Designing a helical minibinder against FliT

The surface this binder covers is a long, mostly helical face of the flagellar protein FliT from Cohnella. Leucines and aromatic rings run along it, with glutamates, glutamines and lysines among and beside them.

The target sequence, possibly one domain of the protein: MITPVAEIQETLLLLIQSFDQIGALDLEDEEQVEQLEALQLLQEEWKARLDVLGLKDAASNPQIETLLQAAYQSGLEAGAKLEAFKGEISAQFAKLQEGQRMKNAYNQAYNSSEGYFIDDKK

The starting binder, 72 residues long: NEIEKLKSTIKKLKKIIEEIDELVEEIEEVEEETGSSKLKRQAKILKKIKKRVKLMIIITMVLLRIDIKKQQ

Computed backbone of the complex, before any changes:
């Protein structure tokens, strides 16, 4: 018979391991993006399990608090890598948009200078 | 100060979610026009990062409640 506290502890350990696994992924690799998705499906199941087991009511337990602190620390470390990857996507997209805006503005200016409405002053 | 540290973490994480939402919206708008598989993949990855950030908020909130109770 596993007690609710023991089940919470086991589930938090799985969560901590998943943060470490996610932090090691190379998201440029499509297979590793699939691994991220699989890990996140497990995290959803574990989060739901913790809710049913009453994590909020048990969080004052020192052993559970220690595991929550470990999950917080592990999550922050793994999160820094994901924030960097988000920043790379943002920078690549901004460059794409700036190039597209410049190309569109040039084409519109070129087409407008050949347009019949711009030269209506004669 | 631990309480203030945890509050600052939550605020930062919520801001990251807002930034992701805005970026995804912009990327998906261009992806719909171009059919770019790269943009579709980038939006998908950003949504997965967002899901991860939401989980961190939950963990941080539970820790915050613990620390607030200890000061009482």

The structures and all effects on binding come from a prediction model, so they are presumably sensible guesses rather than measurements.

The binder's second helix makes most of the contacts, running from target V33 and I89, past F19, Q40 and Q43, to L68 and E65. Its first helix lies alongside and reaches target Y72, K86 and F93. Each trial mutates the running best, which at first is the starting binder.

Trial 1 makes L63→A, and the result is expected to be a much weaker binder. Binder L63 rests against target L68, Q69 and Y72, and with alanine there the binder can no longer be placed with confidence. A methyl group is probably too small to cover this largely nonpolar patch.

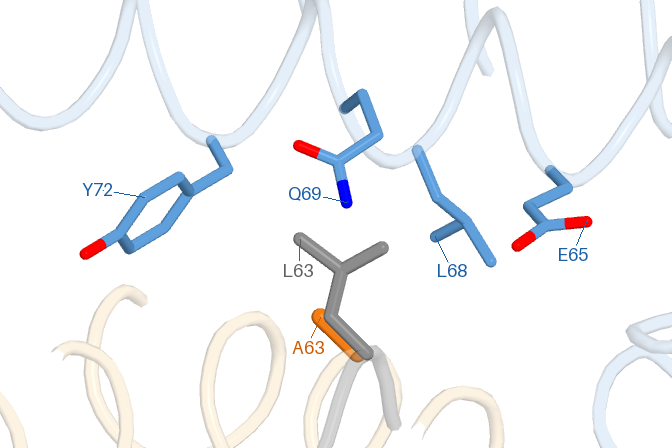
L63→A near target E65, L68, Q69 and Y72, with the old side chain gray, the new one orange and target residues blue. Only one of the repeated predictions is pictured each time, with dashes for its possible hydrogen bonds; a bond that most other predictions lack is treated as absent in the text.

Trial 2, R41→Y + L55→N, is predicted to bind far more weakly. The tyrosine stays against target E30 but lacks the arginine's hydrogen bond to the backbone of target L27. Binder L55 packed against target F19 and Q43, whereas asparagine only hydrogen-bonds to Q43, and binder M56 loses F19 too. Either mutation could be responsible.

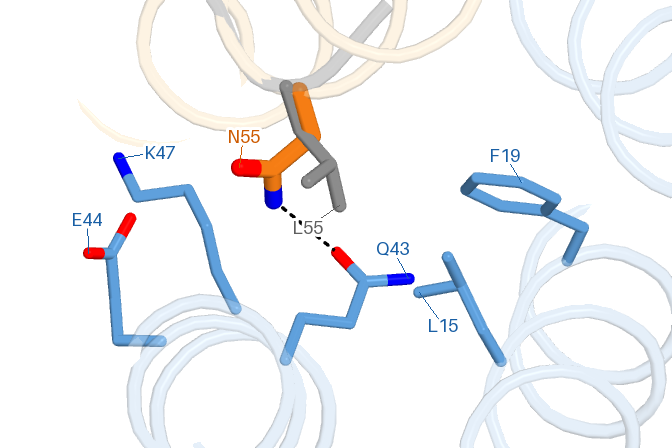
L55→N among target L15, F19, Q43, E44 and K47.

With Q42→D, trial 3 is expected to give a stronger binder, and it becomes the running best. Aspartate keeps the contact with target I89 and gives up a hydrogen bond to target Q92, while binder L23 slips off target F93. These contacts do not explain the gain.

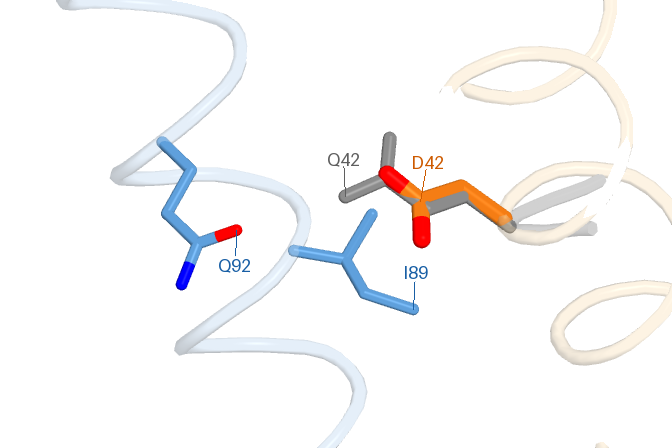
Q42→D beside target I89 and Q92.

Trial 4 tries L55→S, and a much weaker binder is expected. Serine hydrogen-bonds to target E44 and K47 but abandons the leucine's packing on F19 and Q43. Its binder neighbours loosen too: R52 leaves target G75, M56 leaves target F19 and I58 leaves target K47. New polar bonds apparently cannot replace nonpolar cover over the F19 ring, which may also account for trial 2.

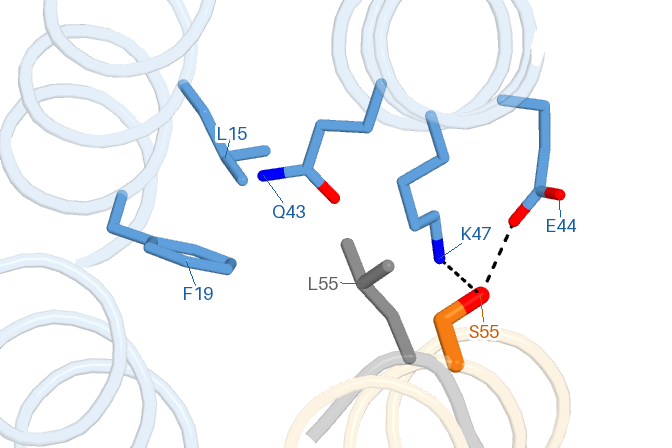
L55→S with target L15, F19, Q43, E44 and K47.

In trial 5, K48→V + R65→K leaves predicted binding about the same, so neither is kept. Valine touches target L36, E37 and Q40 but cannot form the lysine's salt bridge to E37. Binder K44 takes over that bridge, perhaps cushioning the loss. At binder position 65, a positive charge still sits near target K56.

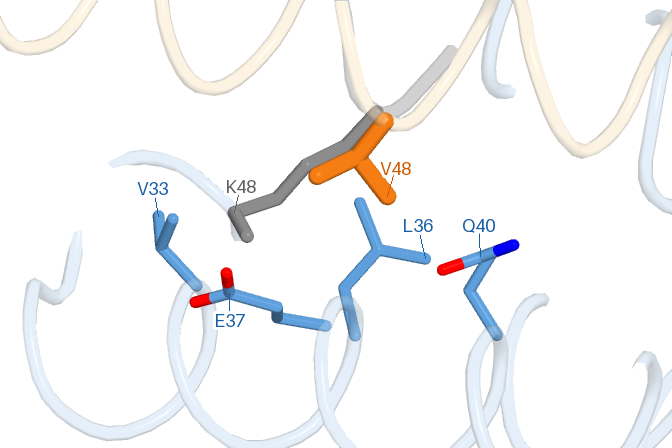
K48→V facing target V33, L36, E37 and Q40.

Trial 6 pairs K48→L + V62→A and is expected to bind about as well as the running best, which stays. Leucine lies against target L36 and E37, and binder K44 again picks up the salt bridge. Alanine only grazes target L68, where valine had packed. The mutations could each be neutral, or they could cancel.

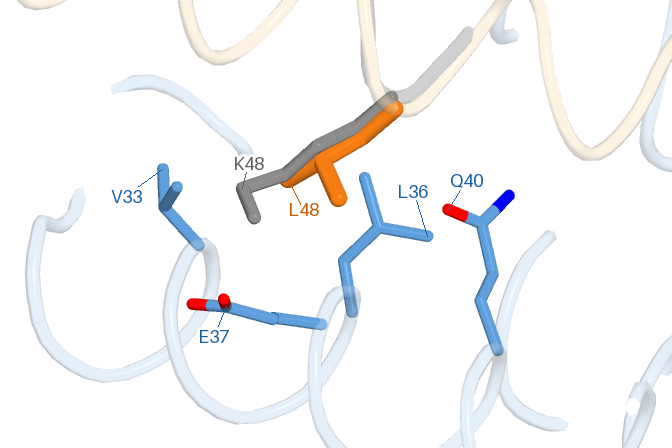
K48→L beside target V33, L36, E37 and Q40.

V30→F + L55→W, in trial 7, is expected to make a weaker binder. Phenylalanine keeps the valine's contact with target F93 and extends to L96 and Q100. Tryptophan reaches target L15 and K47 and retains Q43, but loses F19. A ring too bulky for the leucine's place is a plausible cause, although the two mutations are not separated.

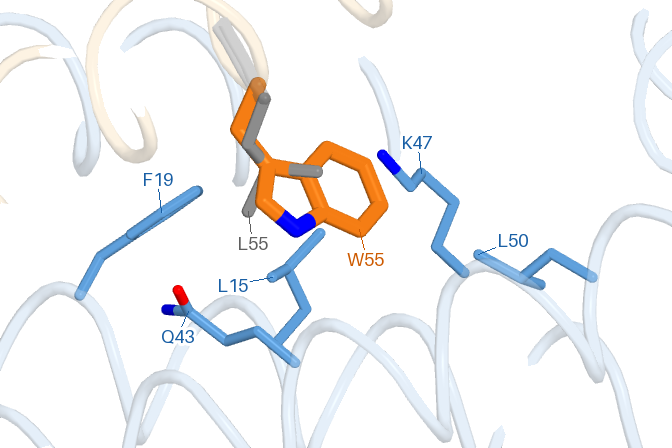
L55→W among target L15, F19, Q43, K47 and L50.

Trial 8, R65→H, brings no real change in expected binding and is set aside. Histidine leans on target K56 as arginine did. Since histidine is mostly uncharged, repulsion from that lysine seems to matter little.

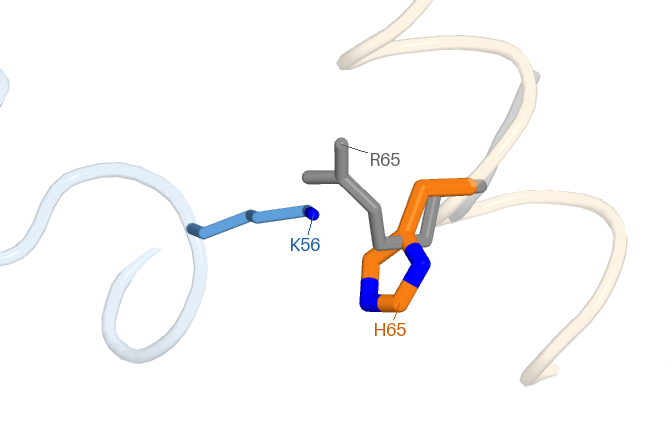
R65→H next to target K56.

Trial 9 combines L6→Y + K48→L for what is expected to be a stronger binder, and both are carried forward. Tyrosine takes over the packing on target Y72. The new leucine covers target L36 and E37, while binder K44 bridges to E37 and binder R52 shifts from target G75 toward Q40. Leucine may suit this partly nonpolar spot, but the trial cannot credit either mutation alone.

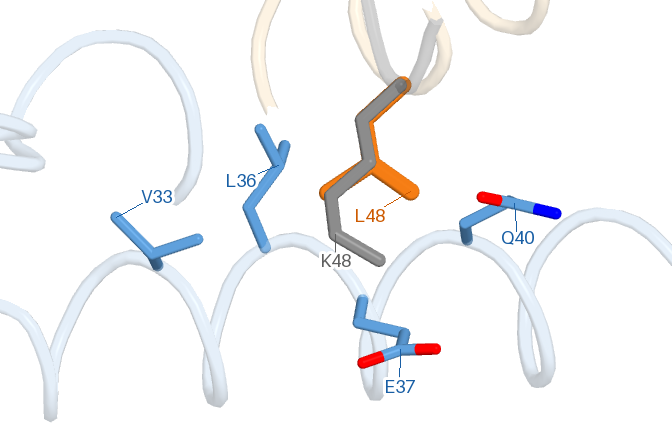
K48→L against target V33, L36, E37 and Q40.

In trial 10, L63→F is expected to yield a weaker binder. The ring meets the same target residues as leucine, L68, Q69 and Y72, yet binder T9, M56 and I66 lose their packing on target Y72, F19 and E65, respectively. The extra bulk may prop the helices apart. Taken with the alanine result, this suggests a site sized for leucine.

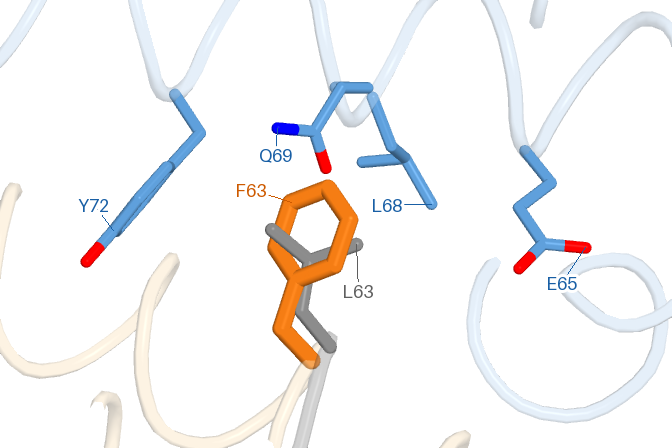
L63→F near target E65, L68, Q69 and Y72.

Predicted binding holds level with K44→Y + K51→S in trial 11, and the pair is dropped. Tyrosine replaces the salt bridge to target E37 with a hydrogen bond and packing. Serine scarcely reaches target Q40, on which the lysine lay, and binder R52 gains a hydrogen bond there. Neither lysine appears essential.

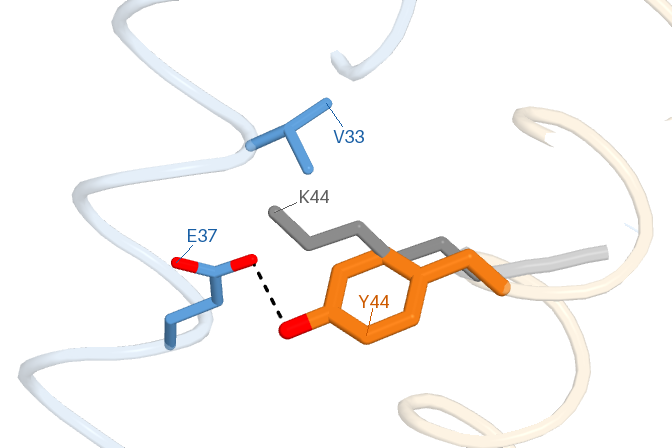
K44→Y beside target V33 and E37.

Trial 12 reverses a charge with R52→E, giving a design that is expected to be a stronger binder and becomes the running best. Arginine lay against target Q40, Q43 and L82 and hydrogen-bonded to Q43. Glutamate bonds to both glutamines, keeps L82 and adds F19, while binder L48 and V62 gain contact with target Q40 and L68. The shorter side chain probably fits this mixed site more easily, with its carbons against the nonpolar residues and its carboxylate accepting bonds from the amides.

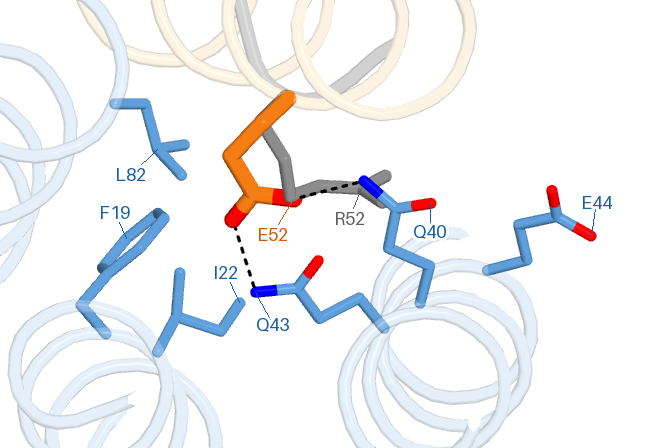
R52→E among target F19, I22, Q40, Q43, E44 and L82.

Trial 13, K70→H, is expected to be neither a stronger nor a weaker binder and is not kept. The salt bridge to target E65 dwindles to a glancing contact. A charge pair so near the binder's end is probably well hydrated and worth little.

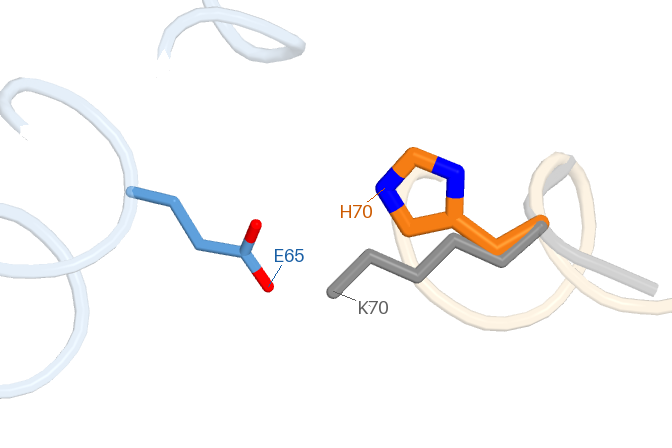
K70→H next to target E65.

For trial 14, Y6→F + L48→F, the prediction is essentially unchanged, and so is the running best. Binder F6 sits on target Y72 without needing a hydroxyl. Binder F48 keeps target L36 and E37 and adds V33, while binder K44 loses its bridge to E37. There seems to be room for a ring here, with no net benefit.

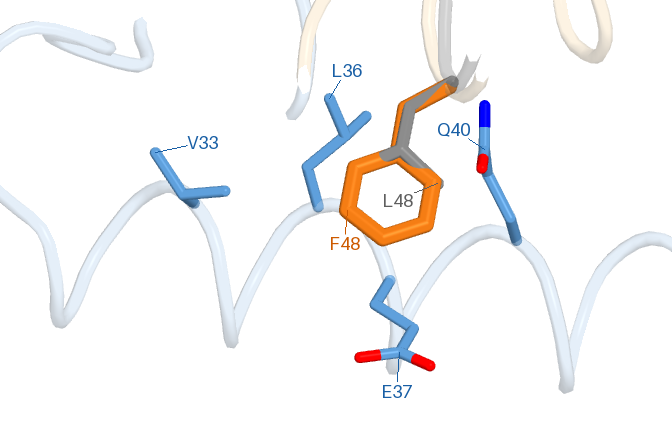
L48→F facing target V33, L36, E37 and Q40.

Trial 15 makes Y6→L + V30→A, with about equal binding expected, and neither is adopted. The smaller side chains still reach target Y72 and F93, respectively, although binder E52 loses target F19. Bulk appears dispensable at both positions.

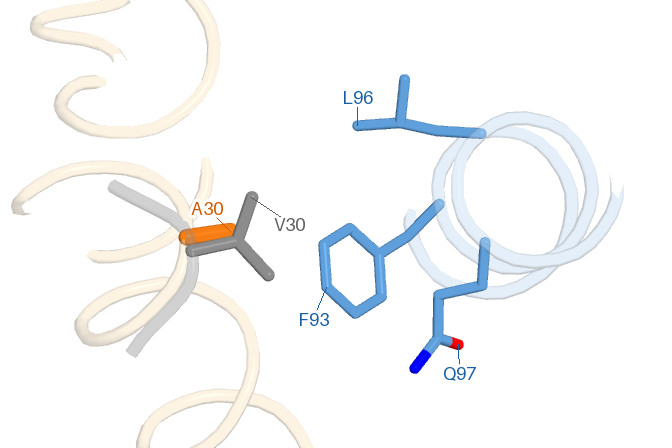
V30→A near target F93, L96 and Q97.

K51→Y, in trial 16, is expected to be a comparable binder and is passed over. Tyrosine keeps the packing on target Q40 and trades the salt bridge with target E44 for hydrogen bonds to its side chain and backbone. One polar interaction seems to serve as well as the other.

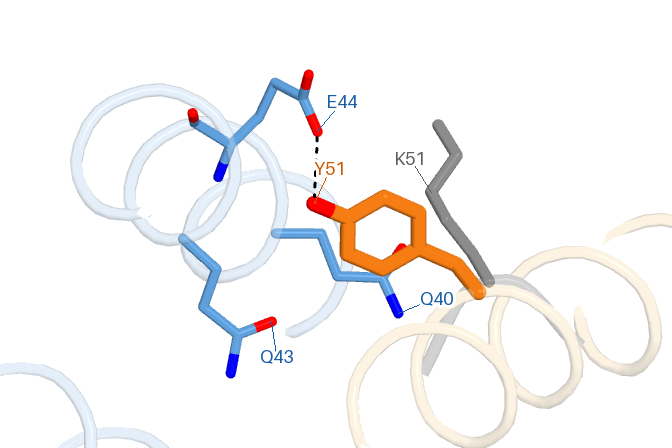
K51→Y beside target Q40, Q43 and E44.

Trial 17 makes Y6→L alone, and expected binding hardly moves, so the tyrosine stays. Both side chains rest on target Y72. This points toward K48→L as the useful part of trial 9, though that mutation is never tested alone and the background has since changed.

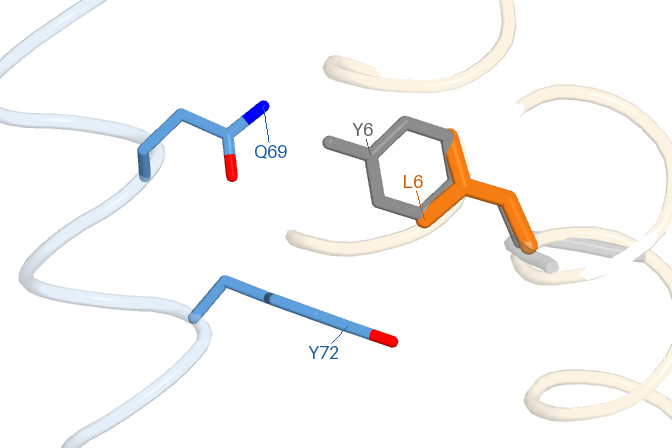
Y6→L near target Q69 and Y72.

With L55→M, trial 18 predicts a binder of similar strength, and leucine remains. Methionine holds target F19 and Q43 and adds K47, although binder M56 loses target F19 and Y72. It is the only replacement here that keeps both its own F19 contact and the predicted binding, which argues for a medium-sized nonpolar side chain.

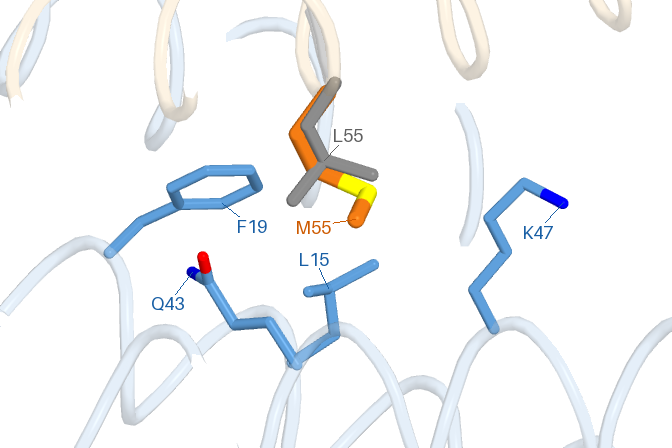
L55→M among target L15, F19, Q43 and K47.

Trial 19, K70→R, makes no appreciable difference to expected binding and is not retained. Arginine forms the same salt bridge to target E65 as lysine, while binder V62 drifts off target L68.

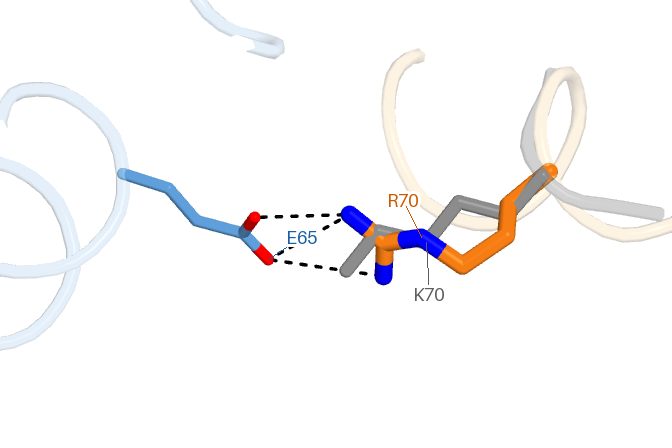
K70→R next to target E65.

The overall best is the design from trial 12, carrying L6→Y + Q42→D + K48→L + R52→E. It is expected to be a much stronger binder than the start, and its interface is modelled with confidence.

Its sequence: NEIEKYKSTIKKLKKIIEEIDELVEEIEEVEEETGSSKLKRDAKILKLIKKEVKLMIIITMVLLRIDIKKQQ

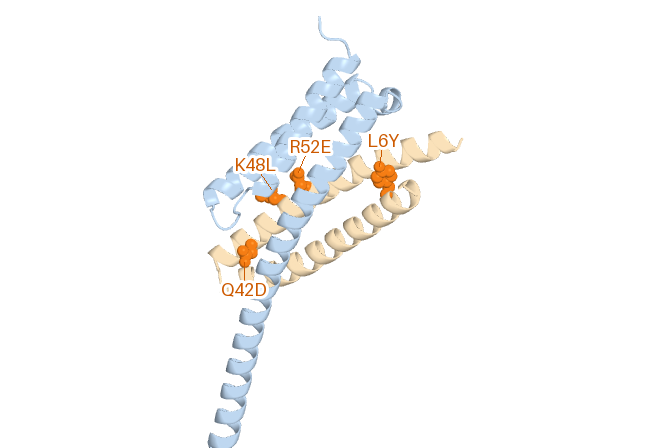
The whole final complex, with the target pale blue, the binder pale orange and side chains that differ from the start as orange spheres.

Against this face of FliT, the predictions favor a second helix with closely fitted nonpolar side chains: leucine at binder position 63, against target L68, Q69 and Y72, and leucine or methionine at binder position 55, against target F19. They prefer glutamate to arginine at binder position 52, where it bonds to target Q40 and Q43, and aspartate to glutamine at binder position 42, for reasons that remain unclear. More tentatively, they favor leucine at binder position 48, over target L36.

Binder positions 6, 30, 44, 51, 65 and 70 accept several kinds of side chain with little predicted effect. The changes to avoid, by these predictions, are shrinking position 63 or making it aromatic, and putting a small polar residue, or possibly one as large as tryptophan, at position 55.